# Editing an antibody against a DUF982 protein

The target was a DUF982 domain-containing protein from Starkeya sp. ORNL1, or possibly one domain of it.

Target sequence: MAQIRMNPVMVCEDNGFMRTLADVEGAALFMLHQWPRRYRGTKLHIAAQLAALAAMEGSGVGTPEEFRDAFIEAAGEADILTSIEKRRVARISQQRAVKR

Starting antibody Fv, numbered sequentially along each chain: VH: EVQLQESGPSLVKPSQTLSLTCSVTGDFLEIDLYSWIRKFPGNKLEYMGYILGTGSTVYHPSLKSRISITRDTSKNQYYLQLNSVTTEDTATYYCARSLGDYWGQGTSVTVSS VL: DIVLTQSPATLSVTPGDSVSLSCRASQSVGKYLHWYQQKSHESPRLLIKYASILESGIPSRFSGSGSGTDFTLSINSVETEDFGMYFCQQFKSIQFTFGGGTKLEIK

Predicted starting complex, target first:
């Protein structure tokens, strides 16, 4: 199956190194194997995993972009986003608030 | 091809624990979900809960105090435990996978004195 | 919990009729809704994914439509093998729920 690309997200690994996640499966496996234990099984962590399954099904309804958004929310809760990603999330939240 | 099969007792006494096994052919996918669903007399379905590849579980709120879903990936099995059963737990129990793509054949469980 | 209300509860038809089954959600589920068929003594079978996508192996007389809160399963020219129960199920929320079902029966 072809790799499902998404706009990259940079996260902090538990070893202190940065990792760039640019495909749905890679980010989903990160959620399985490298997620901080304290934040496993939260509503956001579960929601991001469901969004990954929807995106990987290939139906077109679940999109890589929807997964990326859900992943970023969960990663923000888990405090593993880089400073750059935190600023991007803040801009997106302001855009959504203005649109409403 | 993925196949699922439920196994366990067909008769359980009130106040006991119902324990069921779902056997899955092939390897567990790390990125998938594995569910338990039941059908009551009267043709009503209830999504009891599911377990994700991470081991995280989500349970129906009315069952949360007495349900447990677990897995053993080395055996390609996942399990349902339902504690303190009553006659209201009489149902056909199904295991399912991948948001309903795959279903077991179902196992009928009666809770009776 | 997102409540799914299916109507009618029972639908009596003659083979050859075309029918529509309704599923209404208490809040928006987008397109995150599946339809299942369950015949007597069988396991449920997935018919329609994501409100409108026909599952592989399902006859083309089945179709689904809707988004948000109002969903319809349509059967064009009901066949005798179509009688049984039909359920909708949402997975927008992490708490998955089923509708109460519609029984399709012969008139």

No binding measurements enter this account; every structure and every effect is a prediction.

## CDR-H2 and the light-chain contacts

The first mutant was heavy Tyr50→Glu + light Ile94→Leu. The tyrosine, in CDR-H2, grazed target Ile46 and Leu50, while the isoleucine, in CDR-L3, lay against target Lys43, Ile46, Ala47 and Leu50. With these edits, the binder was predicted to grip far worse than the starting design. No reliable complex emerged. A charge beside this hydrophobic patch could be costly, although the leucine's share was unknown.

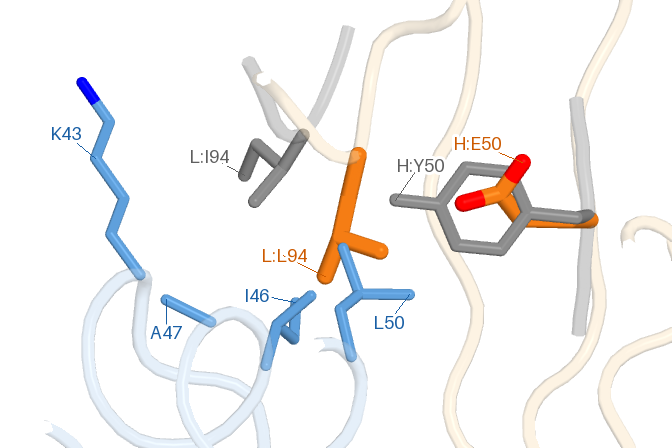
Light Ile94→Leu and heavy Tyr50→Glu are overlaid on the earlier pose near target Lys43, Ile46, Ala47 and Leu50, with old side chains gray, new ones orange and target residues blue. Each close-up shows one of several predicted models, with close polar atoms joined by dashes; only those that persist from model to model count as bonds in the text.

Light Tyr50→Ile + light Ile94→Tyr altered the same isoleucine and a CDR-L2 ring that covered target Glu57, Ser59 and Val61. Set against the best design so far, still the starting one, this mutant was a far weaker predicted binder. Its placement was uncertain. Losing a flat ring at one site or crowding the other could explain the result.

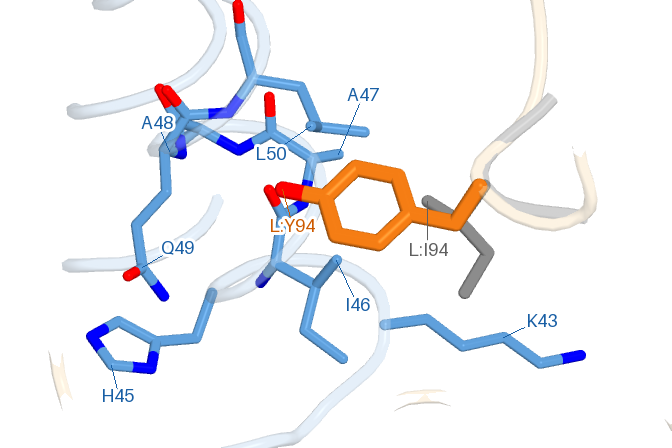
Light Ile94→Tyr is overlaid on the earlier pose beside target Lys43 and the stretch from His45 to Leu50.

Heavy Leu52→Phe + light Lys49→Arg changed a CDR-H2 leucine resting on target Ile46 and Gln49 and a framework lysine salt-bridged to target Glu57. With both applied, binding was presumably maintained, and the edits were not kept. Arginine preserved the bridge, phenylalanine added target Leu50, and light Lys31 settled against target Val61. However, heavy Ile31, Thr54 and Ser56 lost packing with target Leu53, Gln49 and Ile46, respectively, so gains and losses may have cancelled.

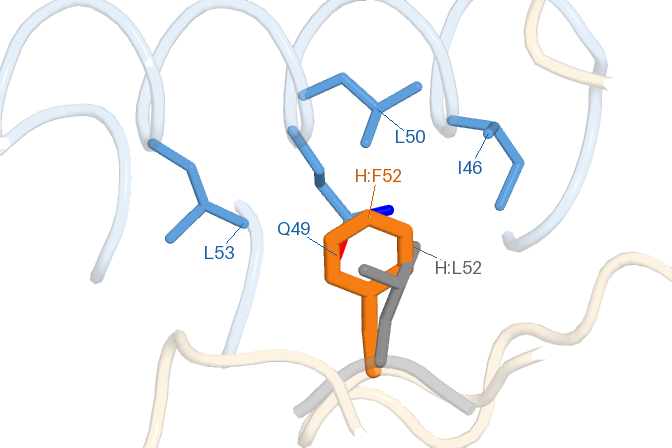
Heavy Leu52→Phe is shown with target Ile46, Gln49, Leu50 and Leu53.

Light Tyr50→Trp + light Phe96→Met replaced the ring over target Glu57, Ser59 and Val61 and a CDR-L3 ring touching target Leu50. The modelled grip was far worse, and no dependable pose was found. Tryptophan may have been too broad, or flexible methionine a poor substitute for a rigid ring.

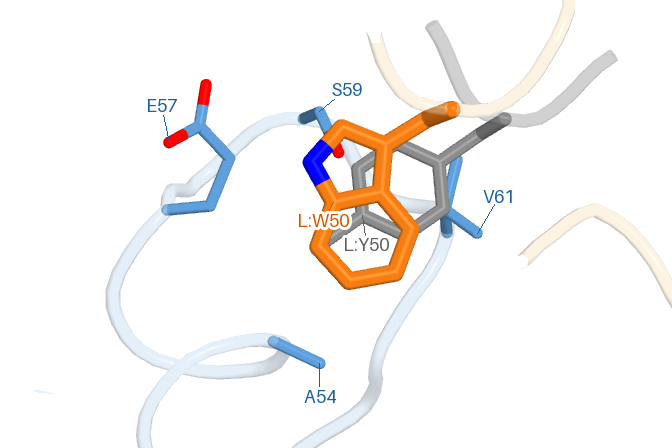
Light Tyr50→Trp is shown with target Ala54, Glu57, Ser59 and Val61.

In light Lys31→Gly + light Ser93→Gly, the CDR-L1 lysine had only brushed target Val61, and the CDR-L3 serine had no lasting contact. This mutant was a stronger predicted binder and became the best design so far. Light Gly31 still brushed target Val61, and light Gly93 just reached target Leu50. Such faint contacts explained little, though glycine may have let the loops settle more comfortably.

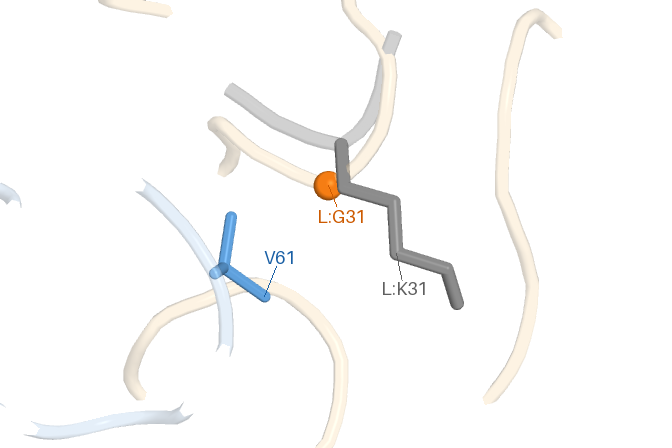
Light Lys31→Gly is shown beside target Val61.

Heavy Tyr50→Glu + light Ile94→Val came next. The tyrosine now sat against target Leu50, and the isoleucine against target Ile46, Ala47 and Leu50. Binding was presumably much reduced, with no trustworthy pose. Both mutants carrying heavy Glu50 had fared this way, suggesting that a carboxylate suited the hydrophobic patch poorly, although neither isolated it.

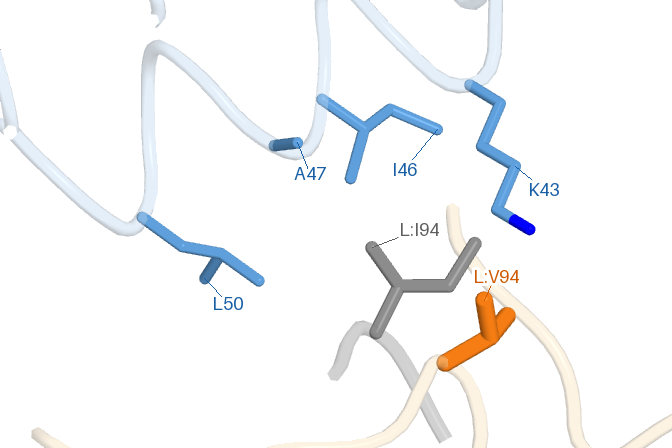
Light Ile94→Val is overlaid on the earlier pose near target Lys43, Ile46, Ala47 and Leu50.

## The heavy-chain loops and the interface rim

Heavy Glu30→Asp + light Gly93→Val shortened a CDR-H1 residue that touched target Leu32 and hydrogen-bonded to target His33, and enlarged the glycine near target Leu50. The binder was predicted to grip worse. Aspartate kept the Leu32 contact but lost the hydrogen bond, and valine made no lasting contact. Either the shorter reach or a branched residue straining CDR-L3 could have been responsible.

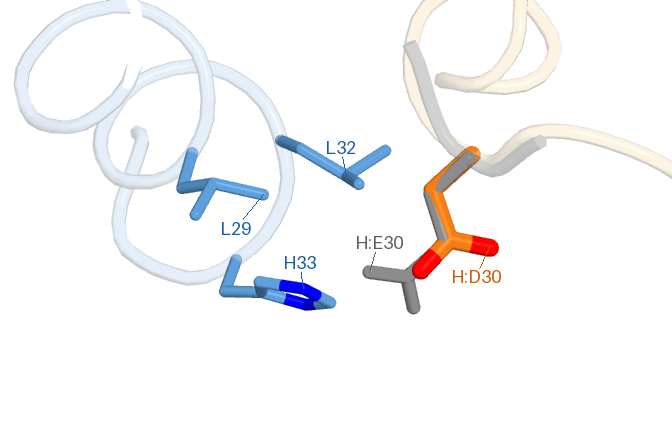
Heavy Glu30→Asp is shown with target Leu29, Leu32 and His33.

Heavy Phe28→Ser + heavy Gly100→Asn changed residues in CDR-H1 and CDR-H3, neither consistently touching the target. Set against the best design so far, this mutant was a stronger computed binder and took its place. Serine remained out of contact, while asparagine grazed target Glu57. The contacts hardly accounted for the gain, which may have come from loop shape.

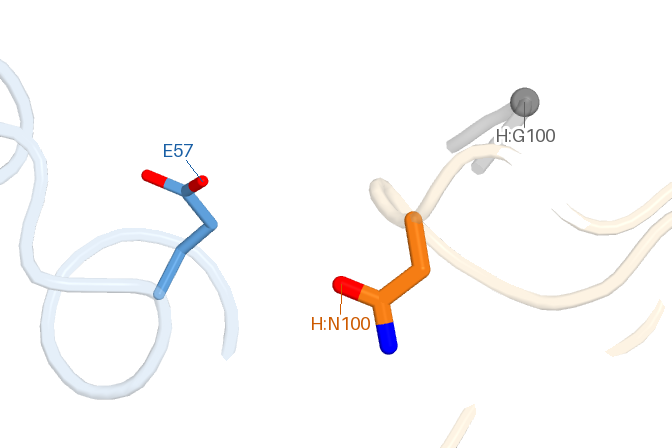
Heavy Gly100→Asn is shown near target Glu57, with the old binder overlaid on the new pose.

Heavy Thr54→Asp + heavy Asp101→Leu followed. The CDR-H2 threonine lay against target Leu32, His45 and Gln49 and hydrogen-bonded to Gln49; the CDR-H3 aspartate had no regular partner. Binding was presumably enhanced, and both edits were carried forward. Heavy Asp54 kept the Leu32 contact and the hydrogen bond but gave up the other packing, while heavy Leu101 lightly touched target Glu57. Removing a negative charge near that glutamate may have helped, but the two edits were not separated.

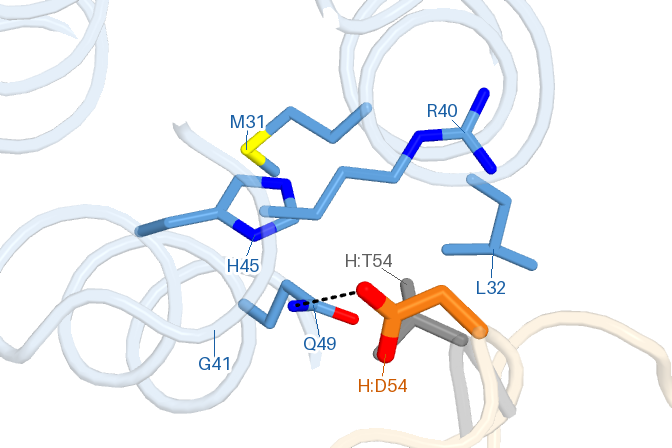
Heavy Thr54→Asp is shown among target Met31, Leu32, Arg40, Gly41, His45 and Gln49.

Heavy Ile31→Leu + light Gly31→Asp altered a CDR-H1 isoleucine nestled among target Glu25, Ala28, Leu29, Leu53 and Met56, along with the glycine bordering target Val61. The predicted grip was far worse. The pose shifted, leucine retained only target Leu29, aspartate found no partner, and light Tyr50 lost its packing with target Glu57. The hydrophobic site may have needed isoleucine's particular branching, though the new charge could also have displaced the binder.

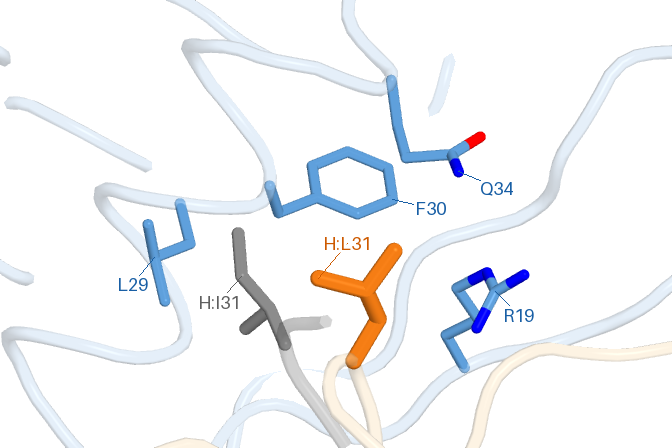
Heavy Ile31→Leu is shown with target Arg19, Leu29, Phe30 and Gln34, with the old binder overlaid on the new pose.

## Around target Ile46 and Leu50

Heavy Ser56→Gly + light Phe96→Thr trimmed a CDR-H2 serine touching target Ile46 and the ring touching target Leu50. This mutant was a weaker predicted binder than the best design so far. Neither replacement held a contact, so the smaller residues probably left this hydrophobic face less well covered.

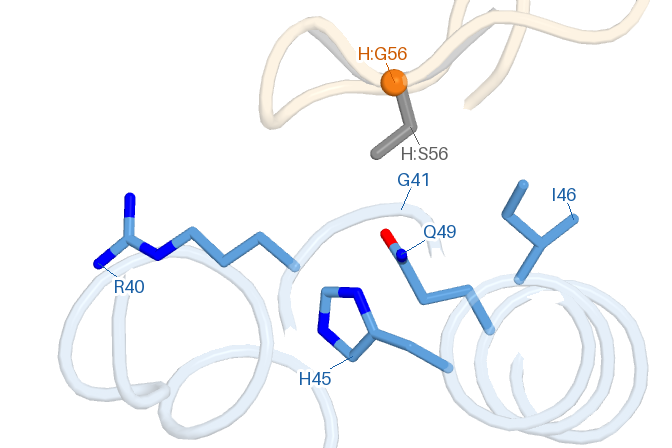
Heavy Ser56→Gly is shown with target Arg40, Gly41, His45, Ile46 and Gln49.

Heavy Leu52→Trp + heavy Leu101→Phe enlarged one leucine that met target Ile46 and Gln49 and another that skimmed target Glu57. Binding was presumably reduced. Tryptophan kept Gln49 and reached target Leu50 and Leu53 but left Ile46, while phenylalanine pressed against Glu57. Heavy Tyr50 lost target Leu50, and heavy Ser56 lost Ile46. The large indole may have gained its contacts at its neighbors' expense.

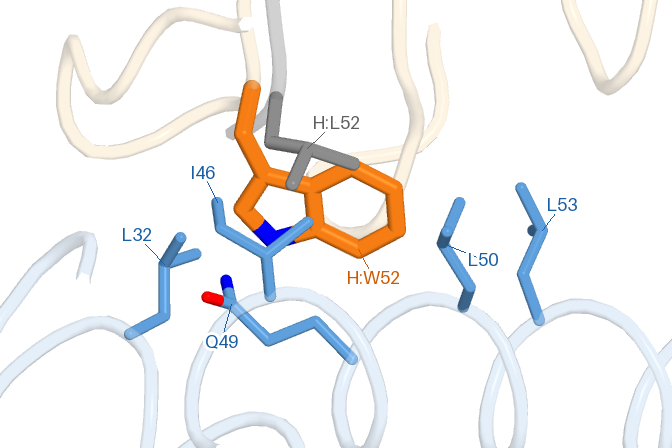
Heavy Leu52→Trp is shown with target Leu32, Ile46, Gln49, Leu50 and Leu53.

Heavy Glu30→Arg + light Gly93→Asp reversed the charge of a residue now touching target Leu29 and hydrogen-bonded to target His33, and replaced the glycine near target Leu50. The binder was predicted to grip about the same, and the edits were not retained. Arginine kept Leu29 without the hydrogen bond, and aspartate made no lasting contact. The His33 bond thus seemed dispensable, and its loss was unlikely to be the whole explanation for the earlier heavy Asp30 mutant.

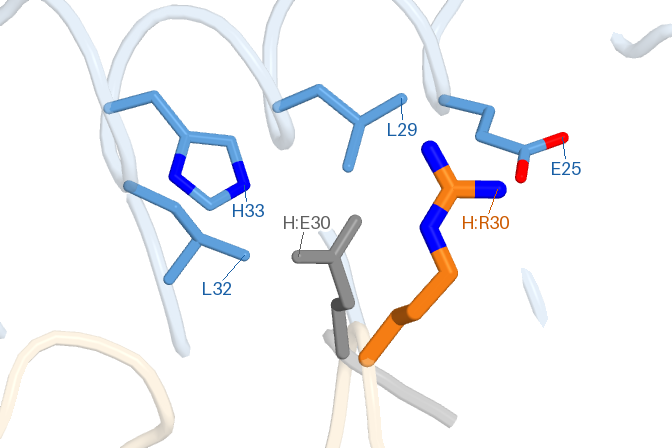
Heavy Glu30→Arg is shown with target Glu25, Leu29, Leu32 and His33.

Heavy Leu52→Asn + heavy Leu101→Val revisited the leucines at target Ile46 and Gln49 and near target Glu57. This mutant was a weaker modelled binder. Asparagine held only Gln49, valine had no stable contact, and heavy Ser56 again lost Ile46. Across the heavy 52 mutants, predicted binding fell whenever that residue itself left Ile46, suggesting that this hydrophobic contact mattered, although the accompanying edits may have contributed.

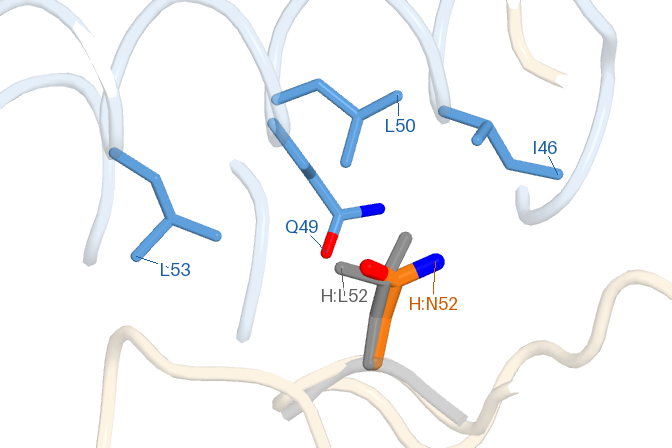
Heavy Leu52→Asn is shown with target Ile46, Gln49, Leu50 and Leu53.

## CDR-H3 and the light-chain contacts

Heavy Leu99→Phe + light Tyr50→Phe changed a CDR-H3 leucine lying on target Leu53 and Ala54 and the tyrosine over target Glu57, Ser59 and Val61, which now also hydrogen-bonded to Glu57. Binding was presumably maintained, and the best design so far stood. Heavy Phe99 added target Leu50, while light Phe50 kept the packing without the hydrogen bond. The ring probably mattered more than its hydroxyl, unless the extra heavy-chain contact masked a loss.

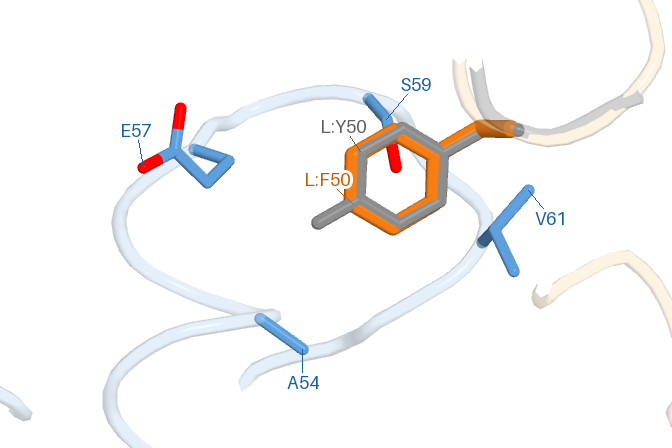
Light Tyr50→Phe is shown with target Ala54, Glu57, Ser59 and Val61.

Light Gly93→Ser + light Ile94→Leu restored the original serine near target Leu50 and altered the isoleucine spanning target Lys43, Ile46, Ala47 and Leu50. The predicted grip was about the same, and neither edit was kept. Serine made no regular contact, and leucine retained every partner except Leu50. This tolerance pointed to heavy Glu50 as the likelier problem in the first mutant. It also suggested that light Gly93 was not essential.

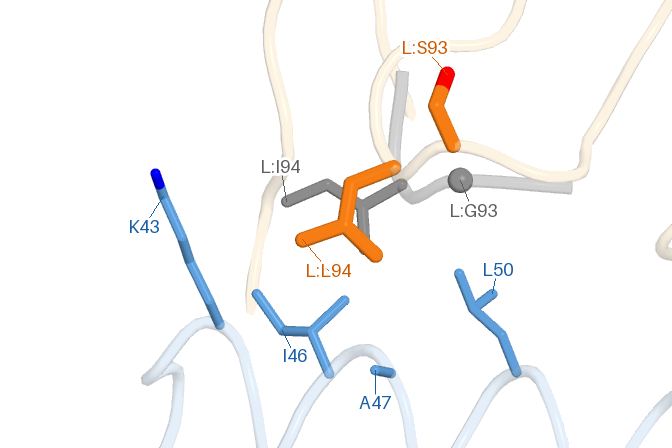
Light Ile94→Leu and light Gly93→Ser are shown with target Lys43, Ile46, Ala47 and Leu50.

## What the target wants from a binder

The best design overall carried heavy Phe28→Ser + Thr54→Asp + Gly100→Asn + Asp101→Leu and light Lys31→Gly + Ser93→Gly. It was predicted to bind far better than the starting design, with a confidently modelled interface.

Final sequence: VH: EVQLQESGPSLVKPSQTLSLTCSVTGDSLEIDLYSWIRKFPGNKLEYMGYILGDGSTVYHPSLKSRISITRDTSKNQYYLQLNSVTTEDTATYYCARSLNLYWGQGTSVTVSS VL: DIVLTQSPATLSVTPGDSVSLSCRASQSVGGYLHWYQQKSHESPRLLIKYASILESGIPSRFSGSGSGTDFTLSINSVETEDFGMYFCQQFKGIQFTFGGGTKLEIK

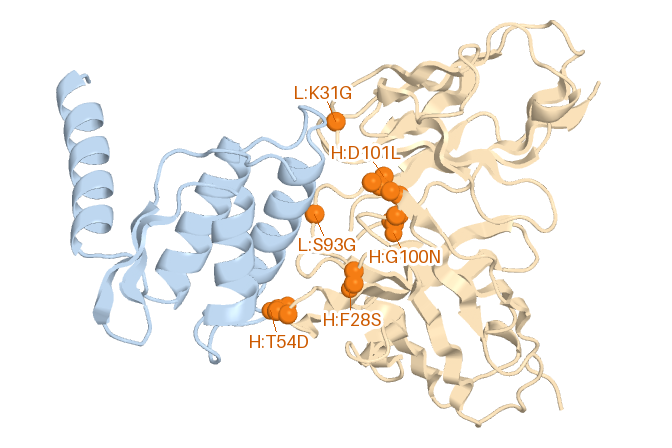
The whole final complex is shown with the target pale blue, the binder pale orange and side chains that differ from the start as orange spheres.

The predictions favored hydrophobic cover for the target's helical face. Heavy Tyr50, Leu52 and Val58, with light Ile94 and Phe96, covered target Ile46 and Leu50, helped by heavy Ser56. Heavy Ile31 fitted among target Ala28, Leu29, Leu53 and Met56, while heavy Leu33 and Leu99 also met Leu53. Phenylalanine appeared acceptable at heavy 52 and 99, as did leucine at light 94.

Over target Glu57, Ser59 and Val61, the models favored tyrosine or phenylalanine at light 50. Hydrogen bonds joined heavy Asp54 to target Gln49, light Tyr32 to target Glu66 and heavy Glu30 to target His33, although the last seemed optional. Gains came from paired edits mostly at the rim, which left a glycine near target Val61 and uncharged CDR-H3 residues near target Glu57.

Every mutant paired two edits, so the cautions remain inferences. The predictions argued against a negative charge at heavy 50, a very bulky or polar residue at heavy 52, reshaping heavy Ile31, giving up the ring at light 96, and isoleucine or tryptophan at light 50. They favored preserving the fit of the hydrophobic center while adjusting the loops around it.